The binder covered a surface of the RNA-binding protein Hfq from Armatimonadota that ran from an N-terminal helix, across neighbouring strands and loops, to a helix near the C-terminus.

Target sequence: MNKSPLNLQDMFLNQVRKENIGVTIYLIGGVQLRGHVRGFDAFTILLESVGKPTQLVYKHAVTSIVPARPVPNFYSEVHRELSGEKLEREQQPASTTTSQS

Starting minibinder, 64 residues: SEEEVIYMLAQRVEKLISKIKDDDDVLKKKIEFYRKNSDTFTDEEYFFFLVWLVDYLEEYLANQ

In silico complex, binder last:
């Protein structure tokens, strides 16, 4: 469950859920759904839309999800995740700094 | 920068796509959508498309 160091989908979903930012979900085949993310797990997203029954959306069927408003600091959060993963890998022993000096 | 993050994601996506041995209809449609619509997306739309695609591809390859 806590194996993947990078999970941008869940990071996005959690932020739009917590901040109640509306989204457009693009599905394979061209269908678009609009609403608010109320929950999600490893396989599914719970989408609530005004005037419609709440829908269960399978992540497998999603091509993209785009927020209706800018998500504060999300680019920075992604950059930190990518750089943090990179930083952890680059903290290997300094065998390449054998320049002797 | 936003352009640097998008570039990093796009590079990872292309690398992951090159590793696919056996794809299914769903994956084919996602990749086809990515390649056919990249010129029509705004940068923000493209960014979120890459976010969703990179995680999907990594999980797909891990389970292949």
């Amino acid at each position: 469950m806590n194996k993947s160091p990078l999970n941008l989908q869940d990071m996005f979903l959690n932020q739009v859920r917590k901040e109640n930012i509306g989204v457009t979900i693009y599905l394979i085949g061209g269908v678009q759904l609009r609403g608010h993310v109320r929950g999600f797990d490893a396989f599914t997203i719970l989408l609530e839309s005004v005037g419609k029954p709440t829908q269960l959306v399978y992540k497998h069927a999603v091509t993209s999800i785009v927020p209706a408003r800018p998500v504060p600091n999300f680019y920075s959060e992604v950059h930190r995740e990518l750089s943090g993963e990179k930083l952890e890998r680059e903290q290997q022993p300094a065998s390449t700094t054998t320049s002797q000096s | 920068s936003e352009e640097e993050v998008i570039y990093m994601l796009a590079q990872r996506v292309e690398k992951l796509i090159s590793k696919i041995k056996d794809d299914d209809d769903v994956l084919k449609k996602k990749i086809e959508f990515y390649r056919k619509n990249s010129d029509t997306f705004t940068d923000e739309e493209y960014f979120f498309f890459l976010v969703w695609l990179v995680d999907y591809l990594e999980e797909y390859l891990a389970n292949q």

All structures and binding changes described here were computed by a predictive model, not measured.

At the start, binder helix 1 lay along target Y75, V78, H79 and L82, while helix 2 reached target H60, V62 and T63. Helix 3 set binder W52 among target Q9, L13, I45 and I65. Each design was made from, and compared with, the best one so far, called the incumbent.

## Design 1: F49L

F49L, in binder helix 3, was predicted to be beneficial. Leucine gave up the phenylalanine's contact with target T63 but kept the packing and backbone hydrogen bond with S64. Elsewhere, binder I6, E45 and V54 gained contacts with target Y75, V66 and L6, respectively, so the smaller side chain may have let the binder settle closer. The mutation was carried forward.

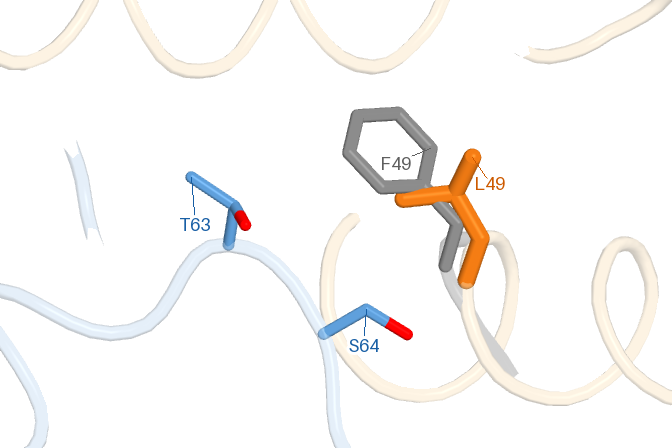
F49L beside target T63 and S64, with the old side chain gray, the new one orange and target residues blue. Here and below, any dashes link polar atoms that lie close in one sampled model; a bond that most other predictions lack is treated as absent in the text.

## Design 2: I6F and N63L

With I6F and N63L, computed binding went down. In helix 1, isoleucine 6 had rested against target Y75, whereas phenylalanine found no lasting partner, perhaps because its ring fitted poorly. Binder position 63, in helix 3, made no stable contact either way. The incumbent stayed.

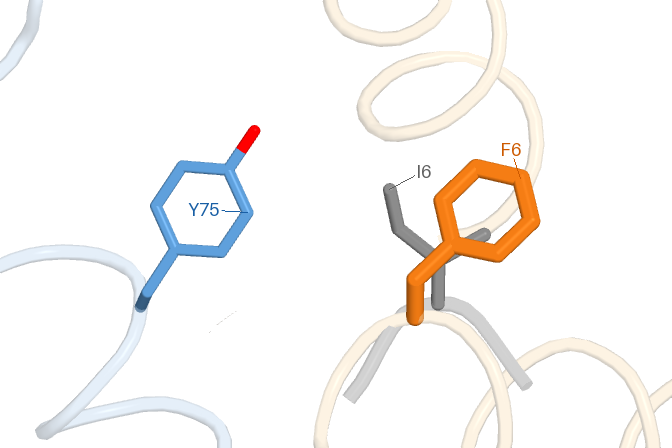
I6F with target Y75.

## Design 3: E2K and F48Y

E2K with F48Y gave a better predicted binder, and both were kept. Binder position 2 stayed against target Y75 despite its reversed charge. In helix 3, tyrosine 48 retained target F12, P67 and F74, a hydrophobic patch suited to an aromatic ring, but lost V66. Binder E45 also left target V66, while binder E44 gained target Y75. These shifts did not reveal which mutation helped.

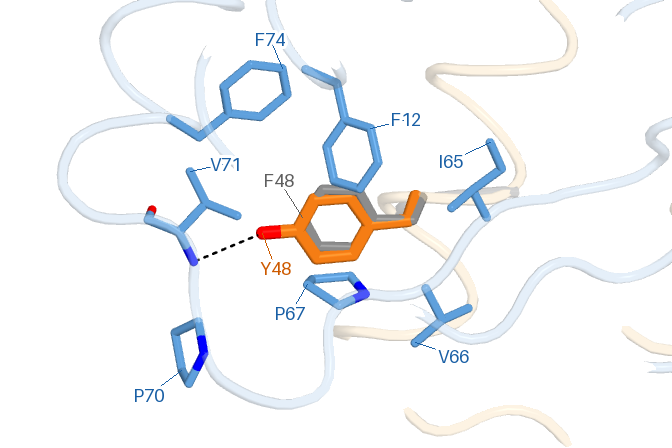
F48Y among target F12, V66, P67 and F74.

## Design 4: L9I and K30M

L9I and K30M were predicted to destabilize the complex greatly and were dropped. Lysine 30, in helix 2, had touched target I28 and hydrogen-bonded to the backbone of H60 and V62. Methionine, which has no side-chain donor, simply lay against target T63. In helix 1, isoleucine 9 held target L82 but lost V78. Either loss could have mattered.

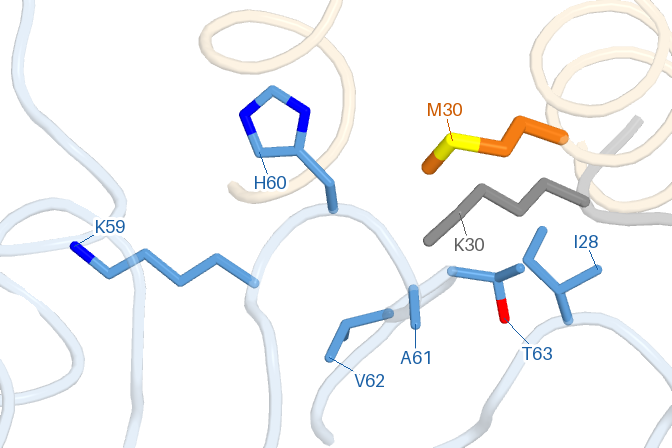
K30M near target I28, H60, V62 and T63.

## Design 5: V26N

The predicted effect of V26N was negative. This helix 2 valine had nestled against target I28 and H60. Asparagine exchanged that packing for a hydrogen bond to the H60 backbone, and binder Y56 lost its own contact with that histidine. The new bond apparently did not repay the lost nonpolar contact, and valine was retained.

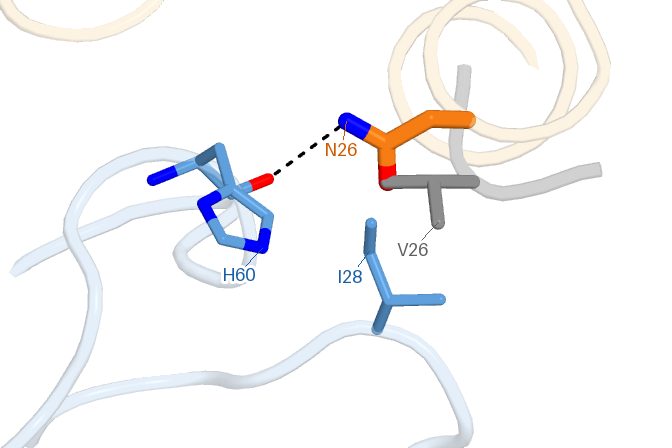
V26N with target I28 and H60.

## Design 6: R12Y and Y48F

Combining R12Y with Y48F made a poorer predicted binder. In the incumbent, arginine 12 of helix 1 touched target L6, but tyrosine made no consistent contact. Restoring phenylalanine 48 recovered target V66, while binder L9 lost target V78 and binder E44 lost target Y75. The paired changes left the value of the Y48 hydroxyl unresolved, and neither was kept.

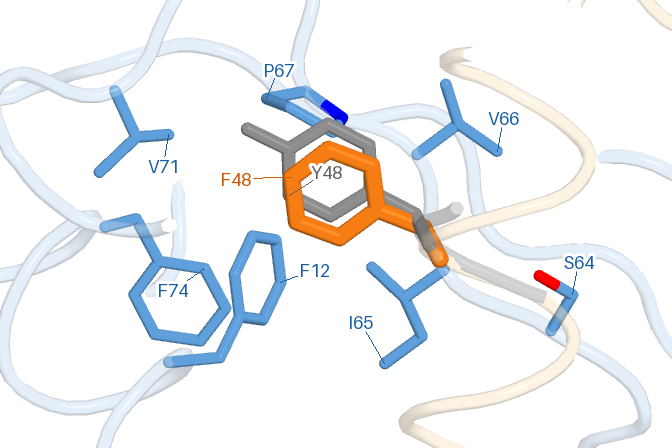
Y48F among target F12, V66, P67 and F74.

## Design 7: M8V and D43I

M8V and D43I together were predicted to be neutral. Shortening methionine 8 in helix 1 preserved contact with target L82 but not H79. Binder position 43, in helix 3, only grazed target Y75 as either residue. Gains elsewhere, such as binder F41 meeting target Y26, may have offset the losses. The incumbent was unchanged.

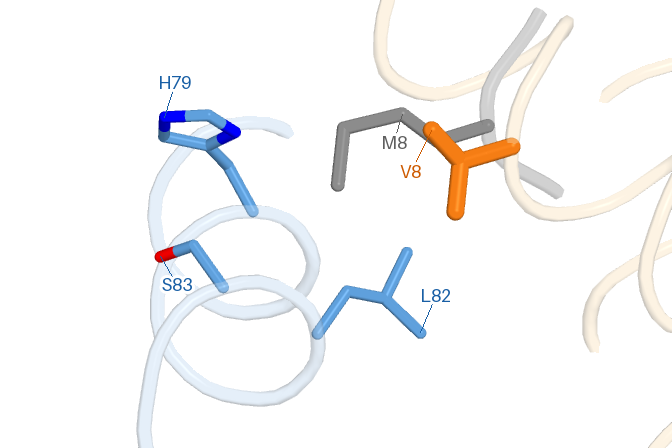
M8V beside target H79, L82 and S83.

## Design 8: E4Q and K30F

Computed binding went down sharply with E4Q and K30F. Glutamate 4, in helix 1, had only a faint contact with target H79 to lose. Phenylalanine 30, like methionine earlier, moved to target T63 and gave up I28 and the bonds to the H60 and V62 backbone. The repetition suggested that this site favored lysine's ammonium group. Both mutations were discarded.

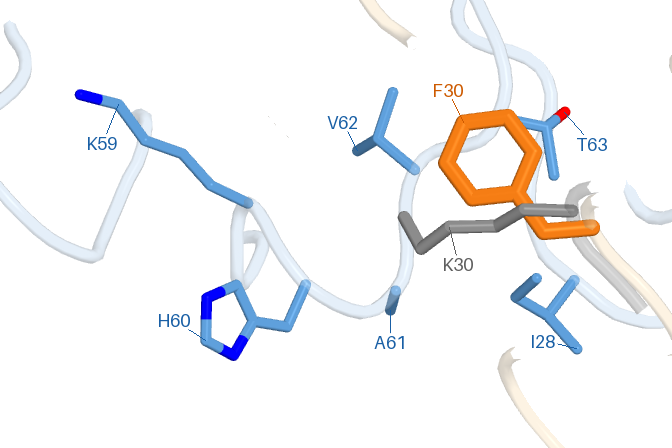
K30F near target I28, H60, V62 and T63.

## Design 9: F33D and E45Y

F33D with E45Y was predicted to be strongly deleterious. In helix 3, tyrosine 45 gained packing with target Y26, S64 and V66, plus a backbone hydrogen bond to S64. However, aspartate 33 in helix 2 lost nearly all of the phenylalanine's contact with target Y26 and T63, and binder I6 and E44 left target Y75. The new contacts seemingly could not cover these losses, and the incumbent stood.

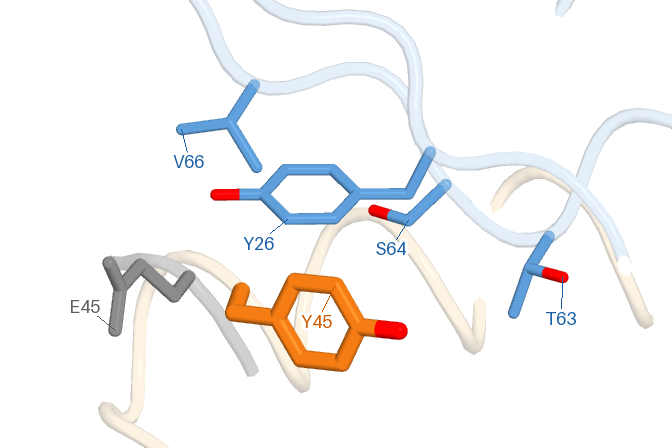
E45Y with target Y26, T63, S64 and V66.

## Design 10: L9A and V54A

L9A and V54A yielded a far poorer predicted binder and were not kept. Alanine 9 lost target V78 and scarcely reached L82, while alanine 54, in helix 3, lost target L6. Binder W52 and D55 also shed some contacts, so removing hydrophobic bulk may have loosened the interface beyond the mutated sites.

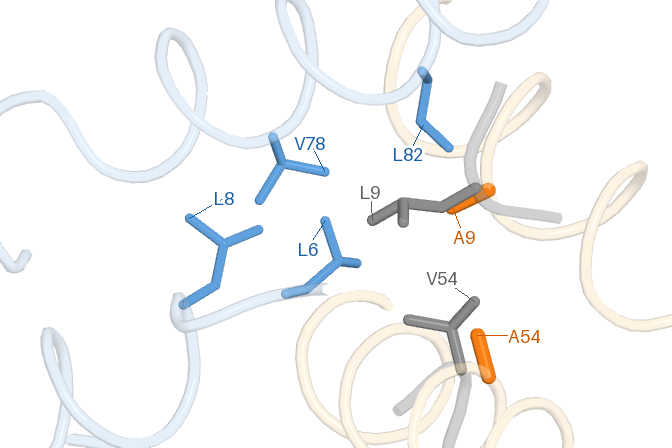
L9A and V54A with target L6, L8, V78 and L82.

## Design 11: K2L and D55R

K2L and D55R had a large negative predicted effect. Aspartate 55, in helix 3, had sat against target N7, L8 and Q9 and hydrogen-bonded to the L8 and Q9 backbone. A carboxylate suits the exposed amides at the start of a helix, a role arginine probably could not fill, as it kept only packing with target Q9. Leucine 2 remained on target Y75 and added a backbone hydrogen bond, although other helix 1 contacts disappeared. Neither mutation advanced.

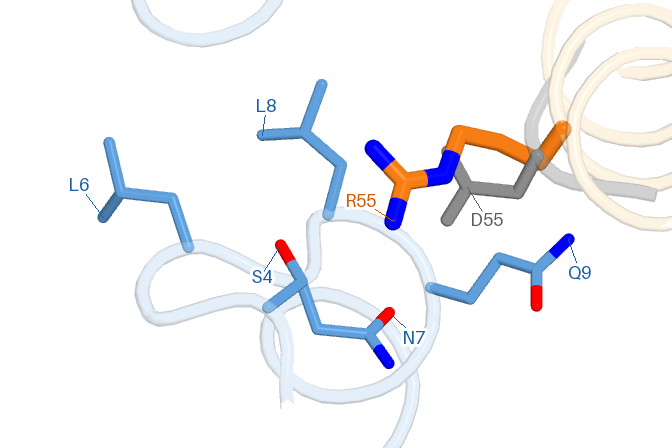
D55R beside target N7, L8 and Q9.

## Design 12: V5S and F33S

V5S and F33S sent computed binding far down. Valine 5, in helix 1, had fitted among target Y75, V78 and H79, whereas serine offered only a hydrogen bond to the Y75 backbone. Serine 33 lost target Y26 and T63. Small polar residues thus removed packing from separate patches, with neither isolated as the cause, and the incumbent remained.

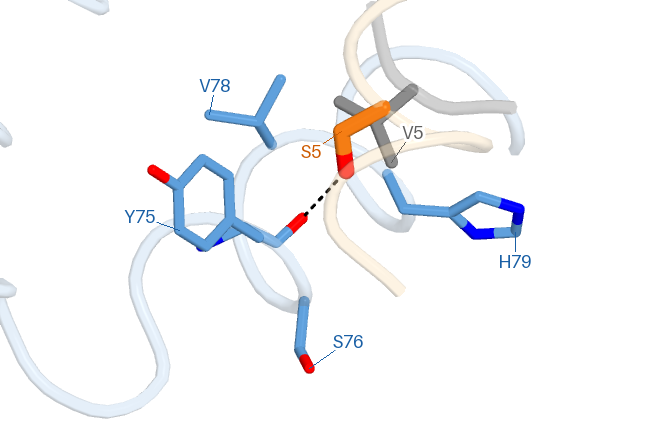
V5S among target Y75, V78 and H79.

## Design 13: L9Q and E58Q

L9Q plus E58Q was predicted to destabilize the complex severely and was set aside. The binder's new glutamine 9 still touched target V78 and L82. Position 58, in helix 3, lost only a marginal contact with target L6, and binder D55 lost its packing with target L8. The contacts hardly explained so large a drop, though burying a polar amide against hydrophobic residues may have been costly.

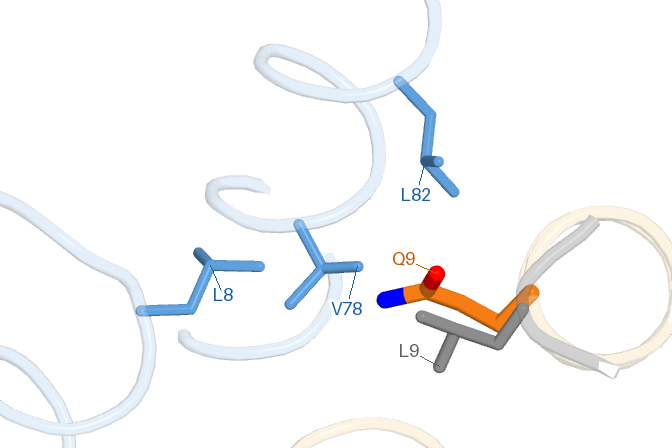
L9Q with target L8, V78 and L82.

## Design 14: T40I and Y56D

With T40I and Y56D, computed binding went up, and both were carried forward. In helix 3, tyrosine 56 had leaned on target H60, whereas aspartate hydrogen-bonded to target Q9, whose amide can donate to a carboxylate. Binder position 40, in helix 2, had no persistent target contact before or after. The new bond was a plausible cause, but an indirect effect of T40I could not be excluded.

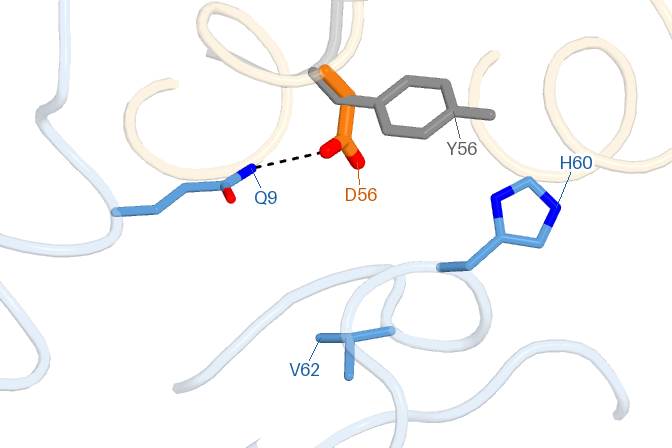
Y56D near target Q9, H60 and V62.

## Design 15: K30A and L49A

K30A and L49A were predicted to be deleterious. Alanine 30 lost target I28 and the bonds to the H60 and V62 backbone, and merely brushed T63. Alanine 49 kept its backbone hydrogen bond to target S64 but lost the packing there. Either truncation could have contributed, and neither was adopted.

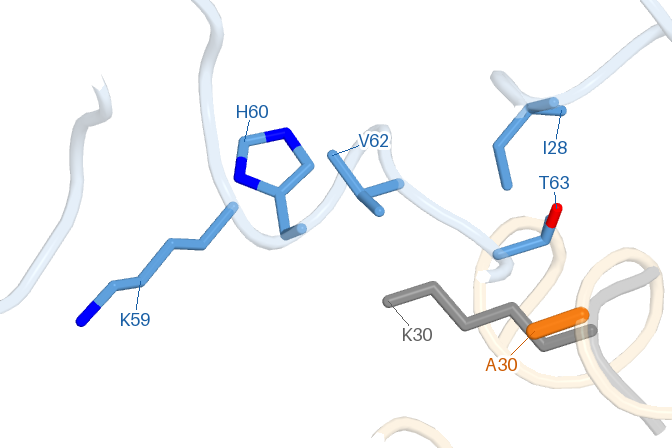
K30A near target I28, H60, V62 and T63.

## Design 16: I6F and F33L

The predicted effect of I6F with F33L was negative, leaving the incumbent in place. Phenylalanine 6 again failed to hold target Y75. Leucine 33 kept target T63 but lost Y26, hinting that spanning this patch took the reach of an aromatic ring, though its effect was not isolated.

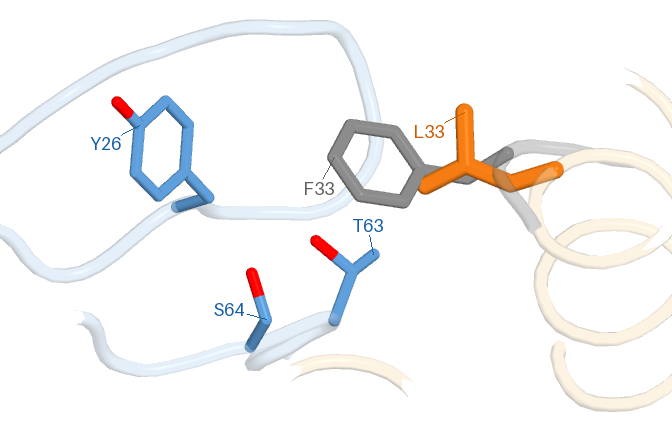
F33L with target Y26, T63 and S64.

## The final design and its lessons

Design 14 was the best overall, carrying E2K, T40I, F48Y, F49L and Y56D. It was a far better predicted binder than the start, with a confidently modelled interface.

Final sequence: SKEEVIYMLAQRVEKLISKIKDDDDVLKKKIEFYRKNSDIFTDEEYFYLLVWLVDDLEEYLANQ

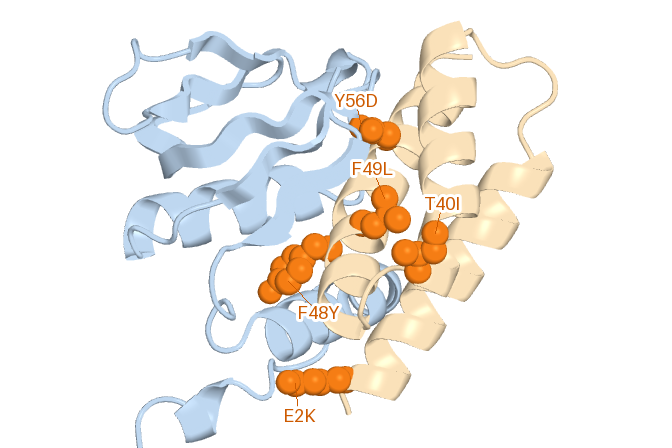
The final complex, with the target pale blue, the binder pale orange and side chains that differ from the start as orange spheres.

On binder helix 1, the predictions favored aliphatic V5, I6 and L9 against the target stripe of Y75, V78 and L82. On helix 2, they favored nonpolar V26 by target I28 and H60, the donor K30 at the target H60 and V62 backbone, and aromatic F33 across target Y26 and T63.

On helix 3, they favored leucine over phenylalanine at 49, and the acceptors D55 and D56 around target L8 and Q9. Binder F47 and Y48 set rings against target F74 and its neighbours, and binder W52 bridged the target's N-terminal helix and strands, although positions 47 and 52 were never varied.

Most mutations came in pairs, so most single-position lessons remained inferences. Within that limit, the predictions argued against phenylalanine at binder position 6, a smaller, β-branched or polar residue at 9, polar residues at 5, 26 and 33, nonpolar residues at 30, and a reversed charge at 55.